Side-chain edits in a nanobody modelled against HTATIP2

The target was the oxidoreductase HTATIP2.

Target sequence: MAAPGGGGSCFVLGASGATGQALLKELCAQRPFSRVTVIGRRQMSLPEGCGVAVEQAVVDFERLGEHADAFRGHDVGFCCLGTTRSKAGADGFVRVDRDYVAQAAELARAGGCKHFVLQSSQGANERSNFLYLRVKGEVEKLVEAVGFDRCTILRPAVLLCARQEFRPAEWITQRVLGFGARFFPTAYSVPVETVARAMVACVVQPSGEKVEVLENKAIHQLGKAVPQLGT

Starting nanobody, numbered sequentially along its chain: EVQLLESGGGEVQPGGSLRLSCAASGFTVSDYHLSWYRQAPGKQREWVSVIARPDFELYAESVKGRFTISRDNAKNTLYLQMSSLRAEDTAVYYCAKGITPFSIFRLAYWGQGTLVTVKP

Structure prediction before any mutation:
């Protein structure tokens, strides 16, 4: 649970990815926590001028149980961990996106984490014929089964980041179908900064639900510019 | 004391079926997430299936649609129904229980295993 004016501790998995980097920037700017631990395979560059203490824990995800200390003492855990089938192959994708995530969630619960925030995907469904969506659905179920006090699952659509911008106008002009050109931007995409802001918003706001699933539209709503908590 | 005793392994032709049992003592099977793992000769132990509380089942991709995990609370026993068996399913099969009622992958208790051999 984040405290007003910054207190408590969180960890971030997958901070080197696009959403994870955006999240770390938001944590630095909004300061909902006084301590942030980046848990990853190797040291990474941290945001400039970060206003909170950021620690890095280098872990071997194949032996995650040996790193239980990295998961101890955090109020909130953020998980942006993931890879692709093209980068890691089918088995590597399952290992990272399902197995590592579920094991980290279990260690987080054992270490006292009360609120786990998972980046999933629009269309996640453990019964899907598509491996990507099936694995995302399976990890959602596994994380829910861990039994956190609060579990927030974000299902963003196509992620837009500064380095690889989706160009809706150019994309629309290339379409052959000739129908309403405005259907796609917010229904099928979301900026990584918006996802990051939504992740922070869900931990600073109270919720009556133990498990909350945020679809892409809710992510856009929650991730609109959030008032600064102070510096 | 927690004990897990597997049985039901044996030799089977390709396409055949077997039902593995895991008799549990020292805990109530309905209170825990319970798993099946397997280890083929020369390979690392791999996850096969889990039955999670309250009633949620997951399977490894290699066995989905062919294997069914279940439990019988009255007999305090976990089952793995295997059908459409293939040569690559040859392995020693283990049931496993975690450290706490919420543990899925942090496993502390294992059975001795039961051998399943699918003839070439």
């Amino acid at each position: 649970m984040a405290a007003p004016g910054g207190g408590g501790s969180c960890f971030v998995l997958g901070a080197s990815g696009a959403t994870g980097q955006a999240l770390l920037k938001e944590l630095c700017a909004q300061r909902p926590f006084s301590r942030v631990t980046v848990i990853g395979r190797r040291q990474m560059s941290l945001p400039e001028g970060c206003g909170v203490a950021v620690e890095q824990a280098v872990v071997d995800f194949e032996r995650l149980g040996e790193h239980a200390d990295a998961f101890r003492g955090h109020d909130v855990g953020f998980c942006c961990l993931g890879t692709t089938r093209s980068k890691a192959g089918a088995d590597g994708f399952v290992r990272v996106d399902r197995d590592y995530v579920a094991q980290a969630a279990e260690l987080a619960r054992a270490g006292g984490c009360k609120h786990f925030v998972l980046q999933s995907s629009q269309g996640a469904n453990e019964r899907s014929n598509f491996l990507y969506l099936r694995v995302k659905g399976e990890v959602e179920k596994l994380v829910e089964a861990v039994g956190f006090d609060r579990c927030t699952i974000l299902r963003p659509a196509v992620l837009l980041c500064a380095r690889q911008e989706f160009r809706p106008a150019e994309w629309i002009t290339q379409r052959v179908l000739g129908f309403g050109a405005r259907f796609f931007p917010t229904a099928y995409s979301v900026p990584v900064e918006t996802v990051a802001r939504a992740m922070v918003a869900c931990v600073v706001q109270p919720s009556g639900e133990k498990v909350e699933v945020l679809e892409n539209k809710a992510i856009h709503q929650l991730g609109k510019a959030v008032p600064q908590l102070g510096t | 004391e927690v004990q897990l005793l597997e049985s039901g392994g044996g030799e089977v032709q390709p396409g055949g079926s077997l039902r593995l049992s895991c008799a549990a003592s020292g805990f109530t099977v309905s209170d825990y997430h319970l798993s099946w793992y397997r280890q083929a000769p020369g390979k690392q132990r791999e996850w096969v299936s889990v039955i999670a509380r309250p009633d949620f089942e997951l399977y490894a991709e290699s066995v989905k649609g062919r294997f069914t995990i279940s439990r019988d609370n009255a007999k305090n026993t976990l089952y793995l129904q295997m059908s459409s068996l293939r040569a690559e399913d040859t392995a020693v099969y283990y049931c496993a229980k975690g450290i706490t009622p919420f543990s899925i992958f942090r496993l502390a208790y294992w059975g001795q295993g039961t051998l399943v051999t699918v003839k070439p």

All structures and rankings described here came from computation, not measurement.

The first mutant, R106I in the nanobody's CDR3 loop, ranked far higher than the starting design. Arg106 had lain against target Glu106 and Leu107 without forming a salt bridge to the glutamate. Isoleucine kept those contacts and the backbone hydrogen bond to target Glu106, and also touched target Gln103. A compact hydrocarbon probably suited the leucine and the nonpolar stems of its neighbours better than a long, charged chain did. This mutant became the template, the best design so far and the basis for further edits.

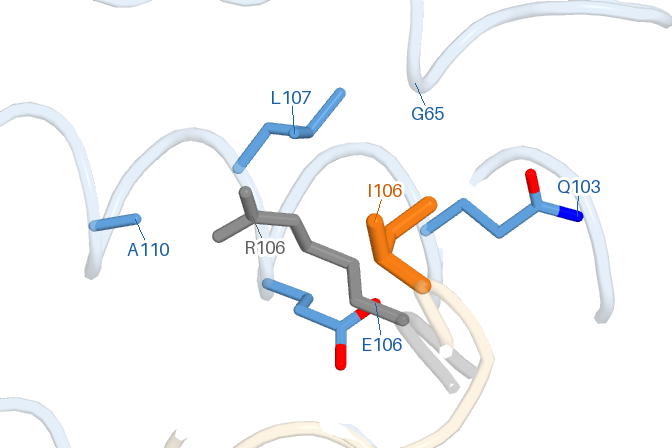
R106I, with the old side chain in gray, the new one in orange, and target Gly65, Gln103, Glu106, Leu107 and Ala110 in blue. Each close-up shows one of several predicted models, with close polar atoms joined by dashes; the description keeps to bonds found in a majority of the models.

F105L, at the adjacent position, left predicted binding about the same. The phenyl ring had rested on target Ala102, Gln103 and Leu142. Leucine gave up the alanine and leucine contacts but reached target Asp99, while keeping target Gln103 and the backbone hydrogen bond to target Glu106. An aromatic ring therefore seemed dispensable here if a similarly hydrophobic group replaced it. The template retained Phe105.

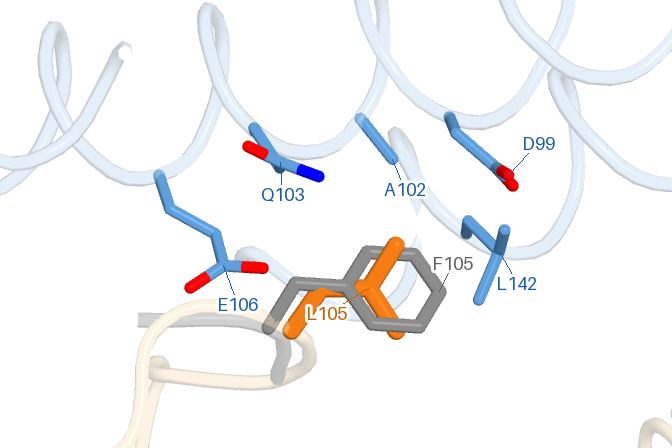
F105L among target Asp99, Ala102, Gln103, Glu106 and Leu142.

In CDR1, D31S was predicted to improve binding. Neither aspartate nor serine made a lasting contact with the target. Binder Ile104 gained packing against target Glu106, but that had also happened with F105L to no benefit, so the contacts did not explain the result. Ser31 joined Ile106 in the template.

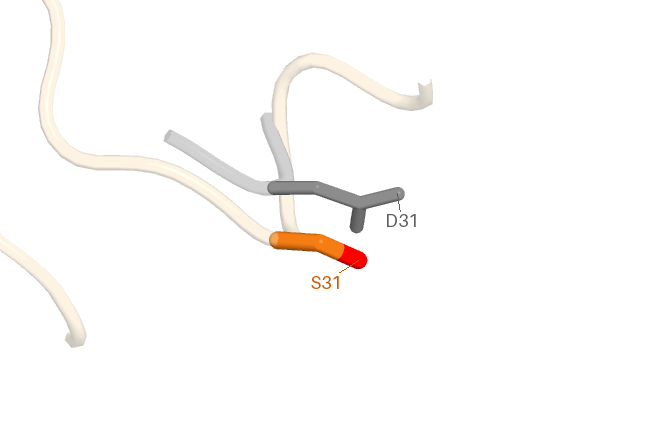
D31S, with no target residue near enough to be drawn.

I106R, which put the original arginine back, ranked far lower than the template. Arginine still lay against target Glu106 and Leu107, but the contact with target Gln103 disappeared, as did the backbone hydrogen bond to the glutamate. The preference for isoleucine thus held with either residue at binder position 31, and Ile106 stayed.

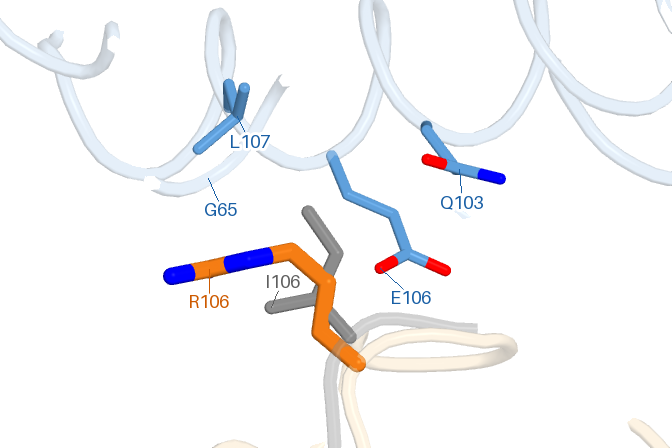
I106R beside target Gly65, Gln103, Glu106 and Leu107.

The CDR2 edit F56H was predicted to impair binding severely. Phe56 had spanned target Lys141 and Leu142, whereas histidine reached only the lysine. Elsewhere, binder Phe102 gained packing against target Glu106 and binder Ile104 lost it. A lysine's methylene groups and an adjacent leucine can form a nonpolar patch, which the smaller, more polar imidazole probably covered less well. Phe56 was kept.

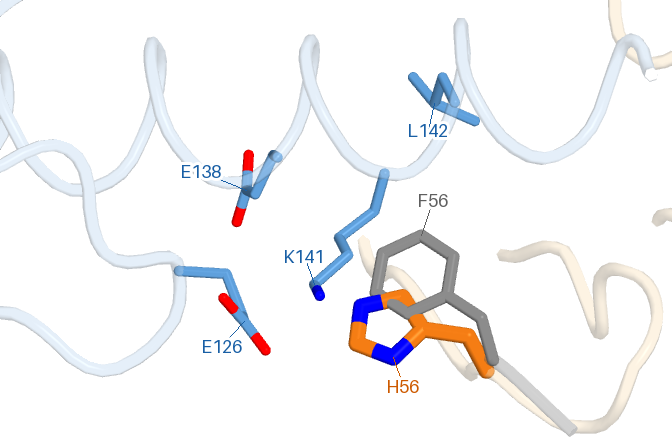
F56H with target Glu126, Glu138, Lys141 and Leu142.

L58F, in the same loop, ranked far lower. Leu58 had fitted against target Glu138 and Leu142, and phenylalanine touched target Lys141 as well. However, binder Phe56 lost its contact with target Leu142, and binder Ile104 and Ile106 lost their packing against target Glu106 and Gln103, respectively. The larger ring may have made room for itself at the expense of the surrounding fit. The template kept its leucine.

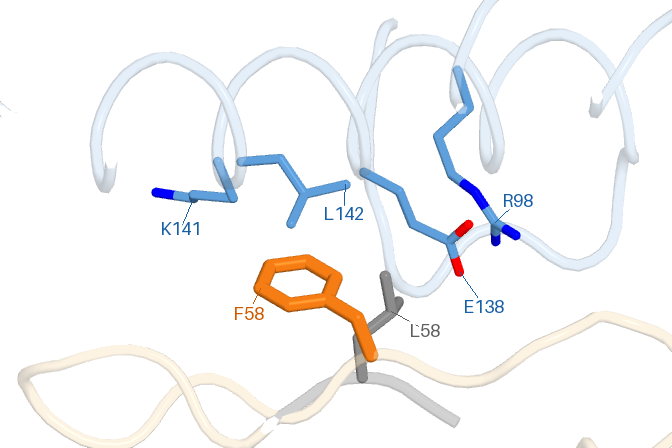
L58F near target Arg98, Glu138, Lys141 and Leu142.

Removing a CDR3 side chain with F102G was predicted to impair binding greatly. Phe102 had covered target Arg109, Ala110 and Val146, while glycine merely grazed target Glu106, Ala145 and Val146. Binder Ile106 also lost touch with target Gln103. The likely cost was the loss of buried nonpolar surface, perhaps compounded by a more flexible loop. The edit was not carried forward.

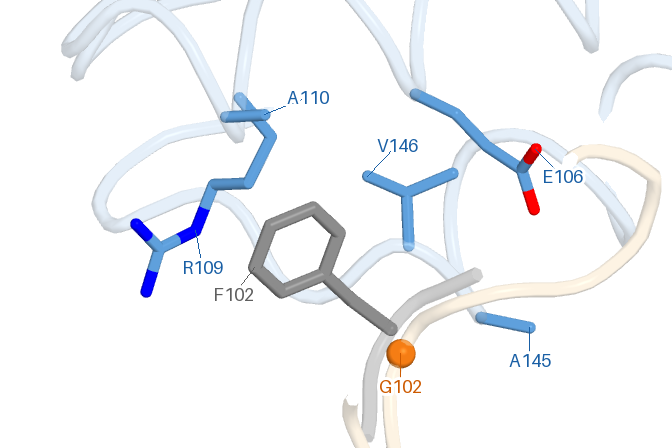
F102G with target Glu106, Arg109, Ala110, Ala145 and Val146.

F102R, at the same position, also ranked far below the template. Arginine reached target Arg109, Val146 and Gly147, but it missed target Ala110 and brought its positive charge close to that of the target arginine. Binder Ile104 and Ile106 lost some packing, although binder Phe56 gained a contact with target Ala145. Charge repulsion plausibly added to the cost of losing the ring, and Phe102 remained.

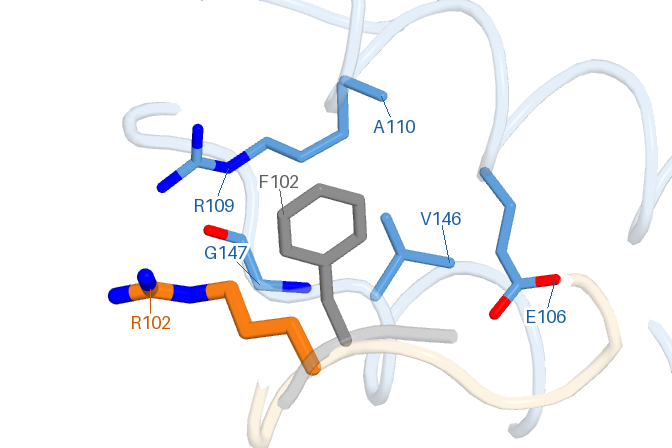
F102R beside target Glu106, Arg109, Ala110, Val146 and Gly147.

With R53V in CDR2, the ranking was essentially unchanged. Arginine and valine each only brushed target Ala145, and no contacts changed elsewhere. Tolerance of such a difference in size and charge suggested that this side chain contributed little to the interface. The template kept Arg53.

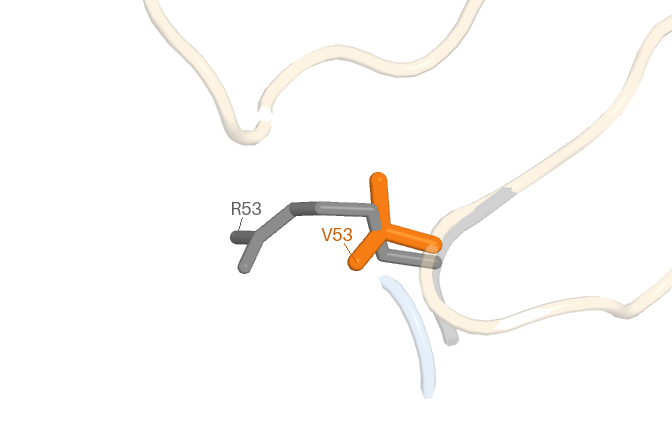
R53V, with no target residue within drawing distance.

The CDR1 mutant H33D ranked lower. His33 had rested against target Ala145 and formed a hydrogen bond to its backbone, whereas aspartate lost the bond and scarcely reached the residue. Packing against target Glu106 also passed from binder Ile104 to Phe102. Aspartate is shorter than histidine and, when charged, has no side-chain hydrogen to donate, and either difference could have accounted for the loss. His33 was retained.

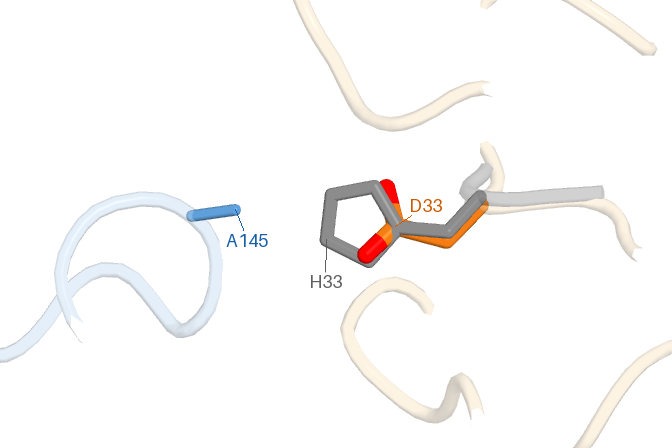
H33D next to target Ala145.

I106H was predicted to impair binding sharply. Like isoleucine, histidine touched target Gln103, Glu106 and Leu107 and held the backbone hydrogen bond to the glutamate, and it even added a side-chain hydrogen bond there. Packing against that glutamate again passed from binder Ile104 to Phe102. These contacts alone did not explain the drop. Taken with the arginine result, it suggested that shielding a polar group from water here cost more than a hydrogen bond could repay. Ile106 stayed in place.

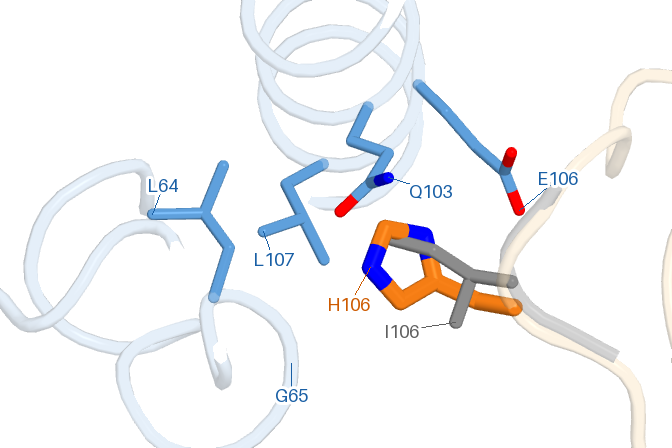
I106H among target Leu64, Gly65, Gln103, Glu106 and Leu107.

The F102N mutant ranked lower than the template. Of the target residues beneath the phenyl ring, asparagine kept Val146 but lost Arg109 and Ala110, and binder Ile104 and Ile106 gave up some packing. The penalty was milder than with glycine or arginine, perhaps because a small, neutral side chain covered part of the patch without repelling it. Phenylalanine remained in the template.

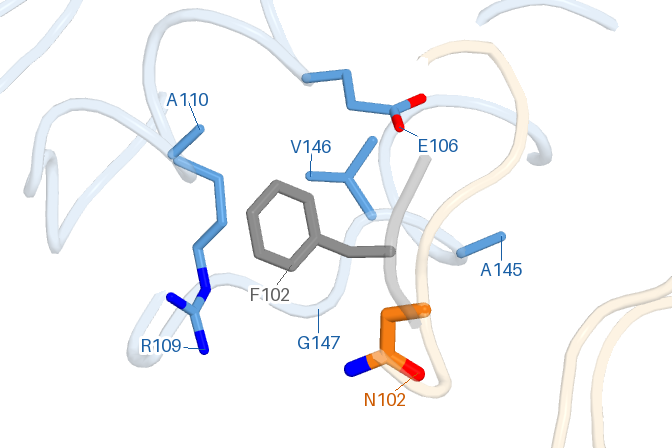
F102N with target Glu106, Arg109, Ala110, Ala145, Val146 and Gly147.

Enlarging a CDR3 ring with F105W was predicted to impair binding strongly. Tryptophan preserved the contacts with target Ala102 and Gln103 and the backbone hydrogen bond to target Glu106, but no longer met target Leu142. Among other shifts, binder Phe102 lost target Ala110, while binder Phe56 gained target Glu126 and Glu138. Since leucine had also lost target Leu142 without penalty, the likelier cause was that the bulky indole disturbed how the nanobody sat. The edit was set aside.

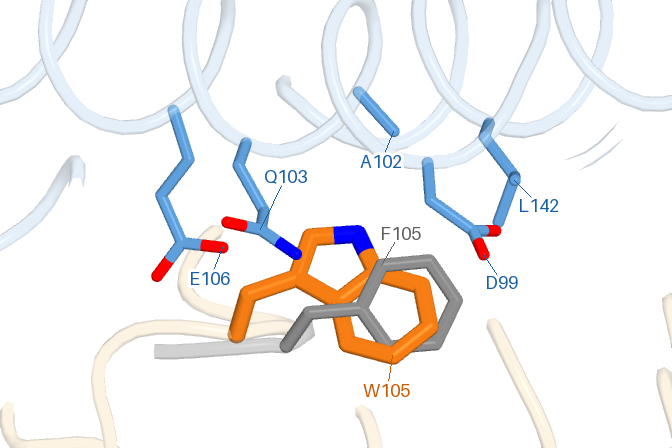
F105W near target Asp99, Ala102, Gln103, Glu106 and Leu142.

F105H ranked far lower as well. The mutant could not be placed reliably on the target, so no new contacts could be compared with those of Phe105. Histidine's polarity may have been unsuitable beside target Ala102 and Leu142. Together, the variants at this position pointed to a hydrophobic side chain of moderate size, and Phe105 was kept.

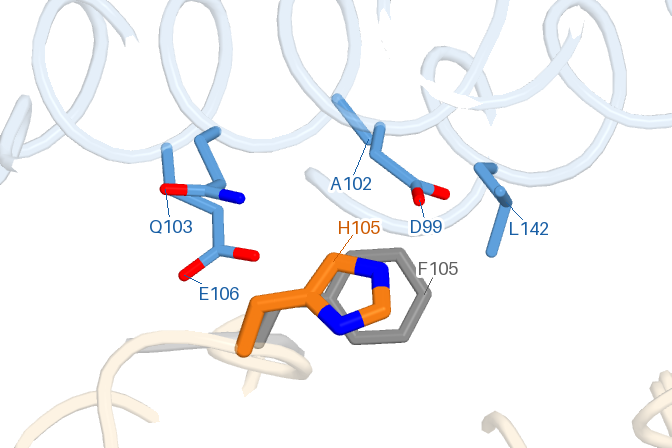
F105H laid onto the template's pose, with target Asp99, Ala102, Gln103, Glu106 and Leu142.

I104P, also in CDR3, was predicted to impair binding severely. Ile104 had packed against target Glu106 and Leu142 and made a backbone hydrogen bond to the glutamate, but the proline mutant gave no dependable model of the complex. Proline lacks an amide hydrogen and restricts the backbone, so it may have broken that bond or reshaped the loop. The template was left unchanged.

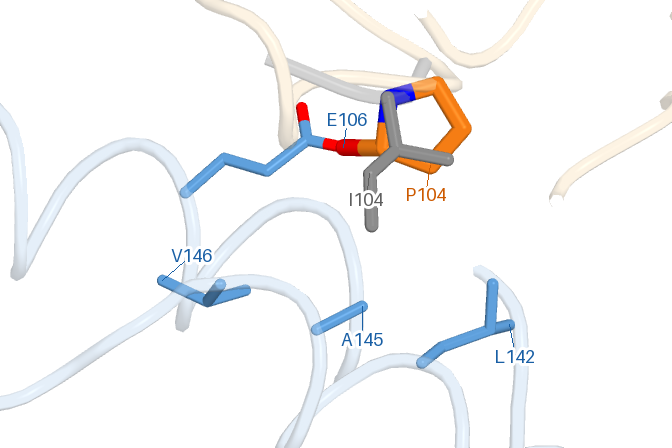
I104P with target Glu106, Leu142, Ala145 and Val146.

The CDR2 edit A52T ranked higher. Alanine had only skimmed target Ala145, whereas threonine settled against it, as did binder Pro54. Binder Phe56 also reached target Glu126 and binder Ile106 reached target Gly65, although binder Ile104 lost its packing against target Glu106. The slightly larger, branched side chain probably filled a gap and adjusted the fit of nearby loops. Thr52 entered the template.

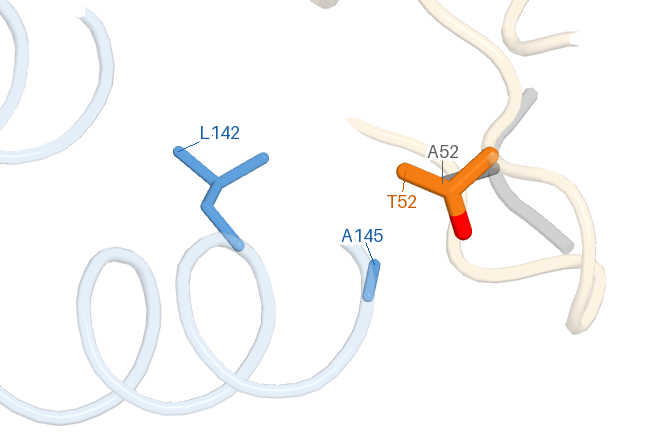
A52T beside target Leu142 and Ala145.

The best design overall combined R106I, D31S and A52T. It ranked far higher than the starting nanobody, and its interface was predicted with confidence.

Final sequence: EVQLLESGGGEVQPGGSLRLSCAASGFTVSSYHLSWYRQAPGKQREWVSVITRPDFELYAESVKGRFTISRDNAKNTLYLQMSSLRAEDTAVYYCAKGITPFSIFILAYWGQGTLVTVKP

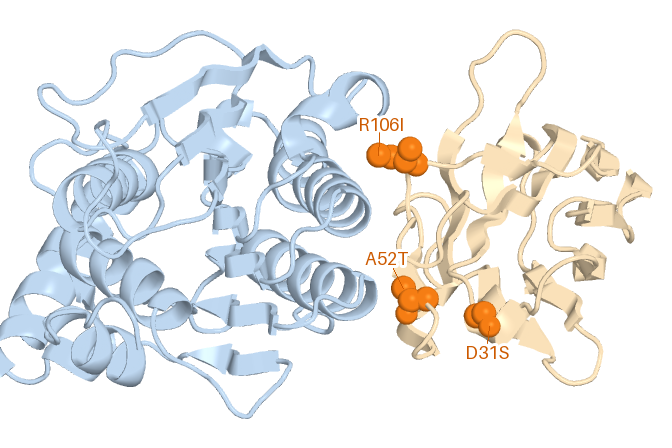
The final complex, with the target in pale blue, the binder in pale orange, and the side chains changed by D31S, A52T and R106I as orange spheres.

Against this largely helical face of HTATIP2, the predictions favored a hydrophobic CDR3 whose backbone, at positions 104 to 106, formed hydrogen bonds to target Glu106. The preferred binder side chains were phenylalanine at 102, over target Arg109 and Ala110, phenylalanine or leucine at 105, and isoleucine at 106, against target Gln103 and Leu107. Binder Ile104 lay against target Leu142, although it was compared only with proline.

Outside CDR3, the predictions favored binder Phe56 and Leu58 around target Leu142, with His33 and Thr52 meeting target Ala145. Serine was preferred to aspartate at binder position 31 for no evident structural reason, and position 53 accepted arginine or valine. In the framework, Trp47 rested on target Arg98, while Glu61 and Lys64 formed salt bridges with target Arg134 and Glu138, respectively, but no edit tested their importance.

The choices to avoid, by these predictions, were the polar or charged replacements tried at binder positions 56, 102, 105 and 106, extra bulk at 58 or 105, glycine at 102, proline at 104 and aspartate at 33. Nonpolar side chains of fitting size generally ranked best at the packing positions, and an added contact or hydrogen bond did not by itself ensure better predicted binding.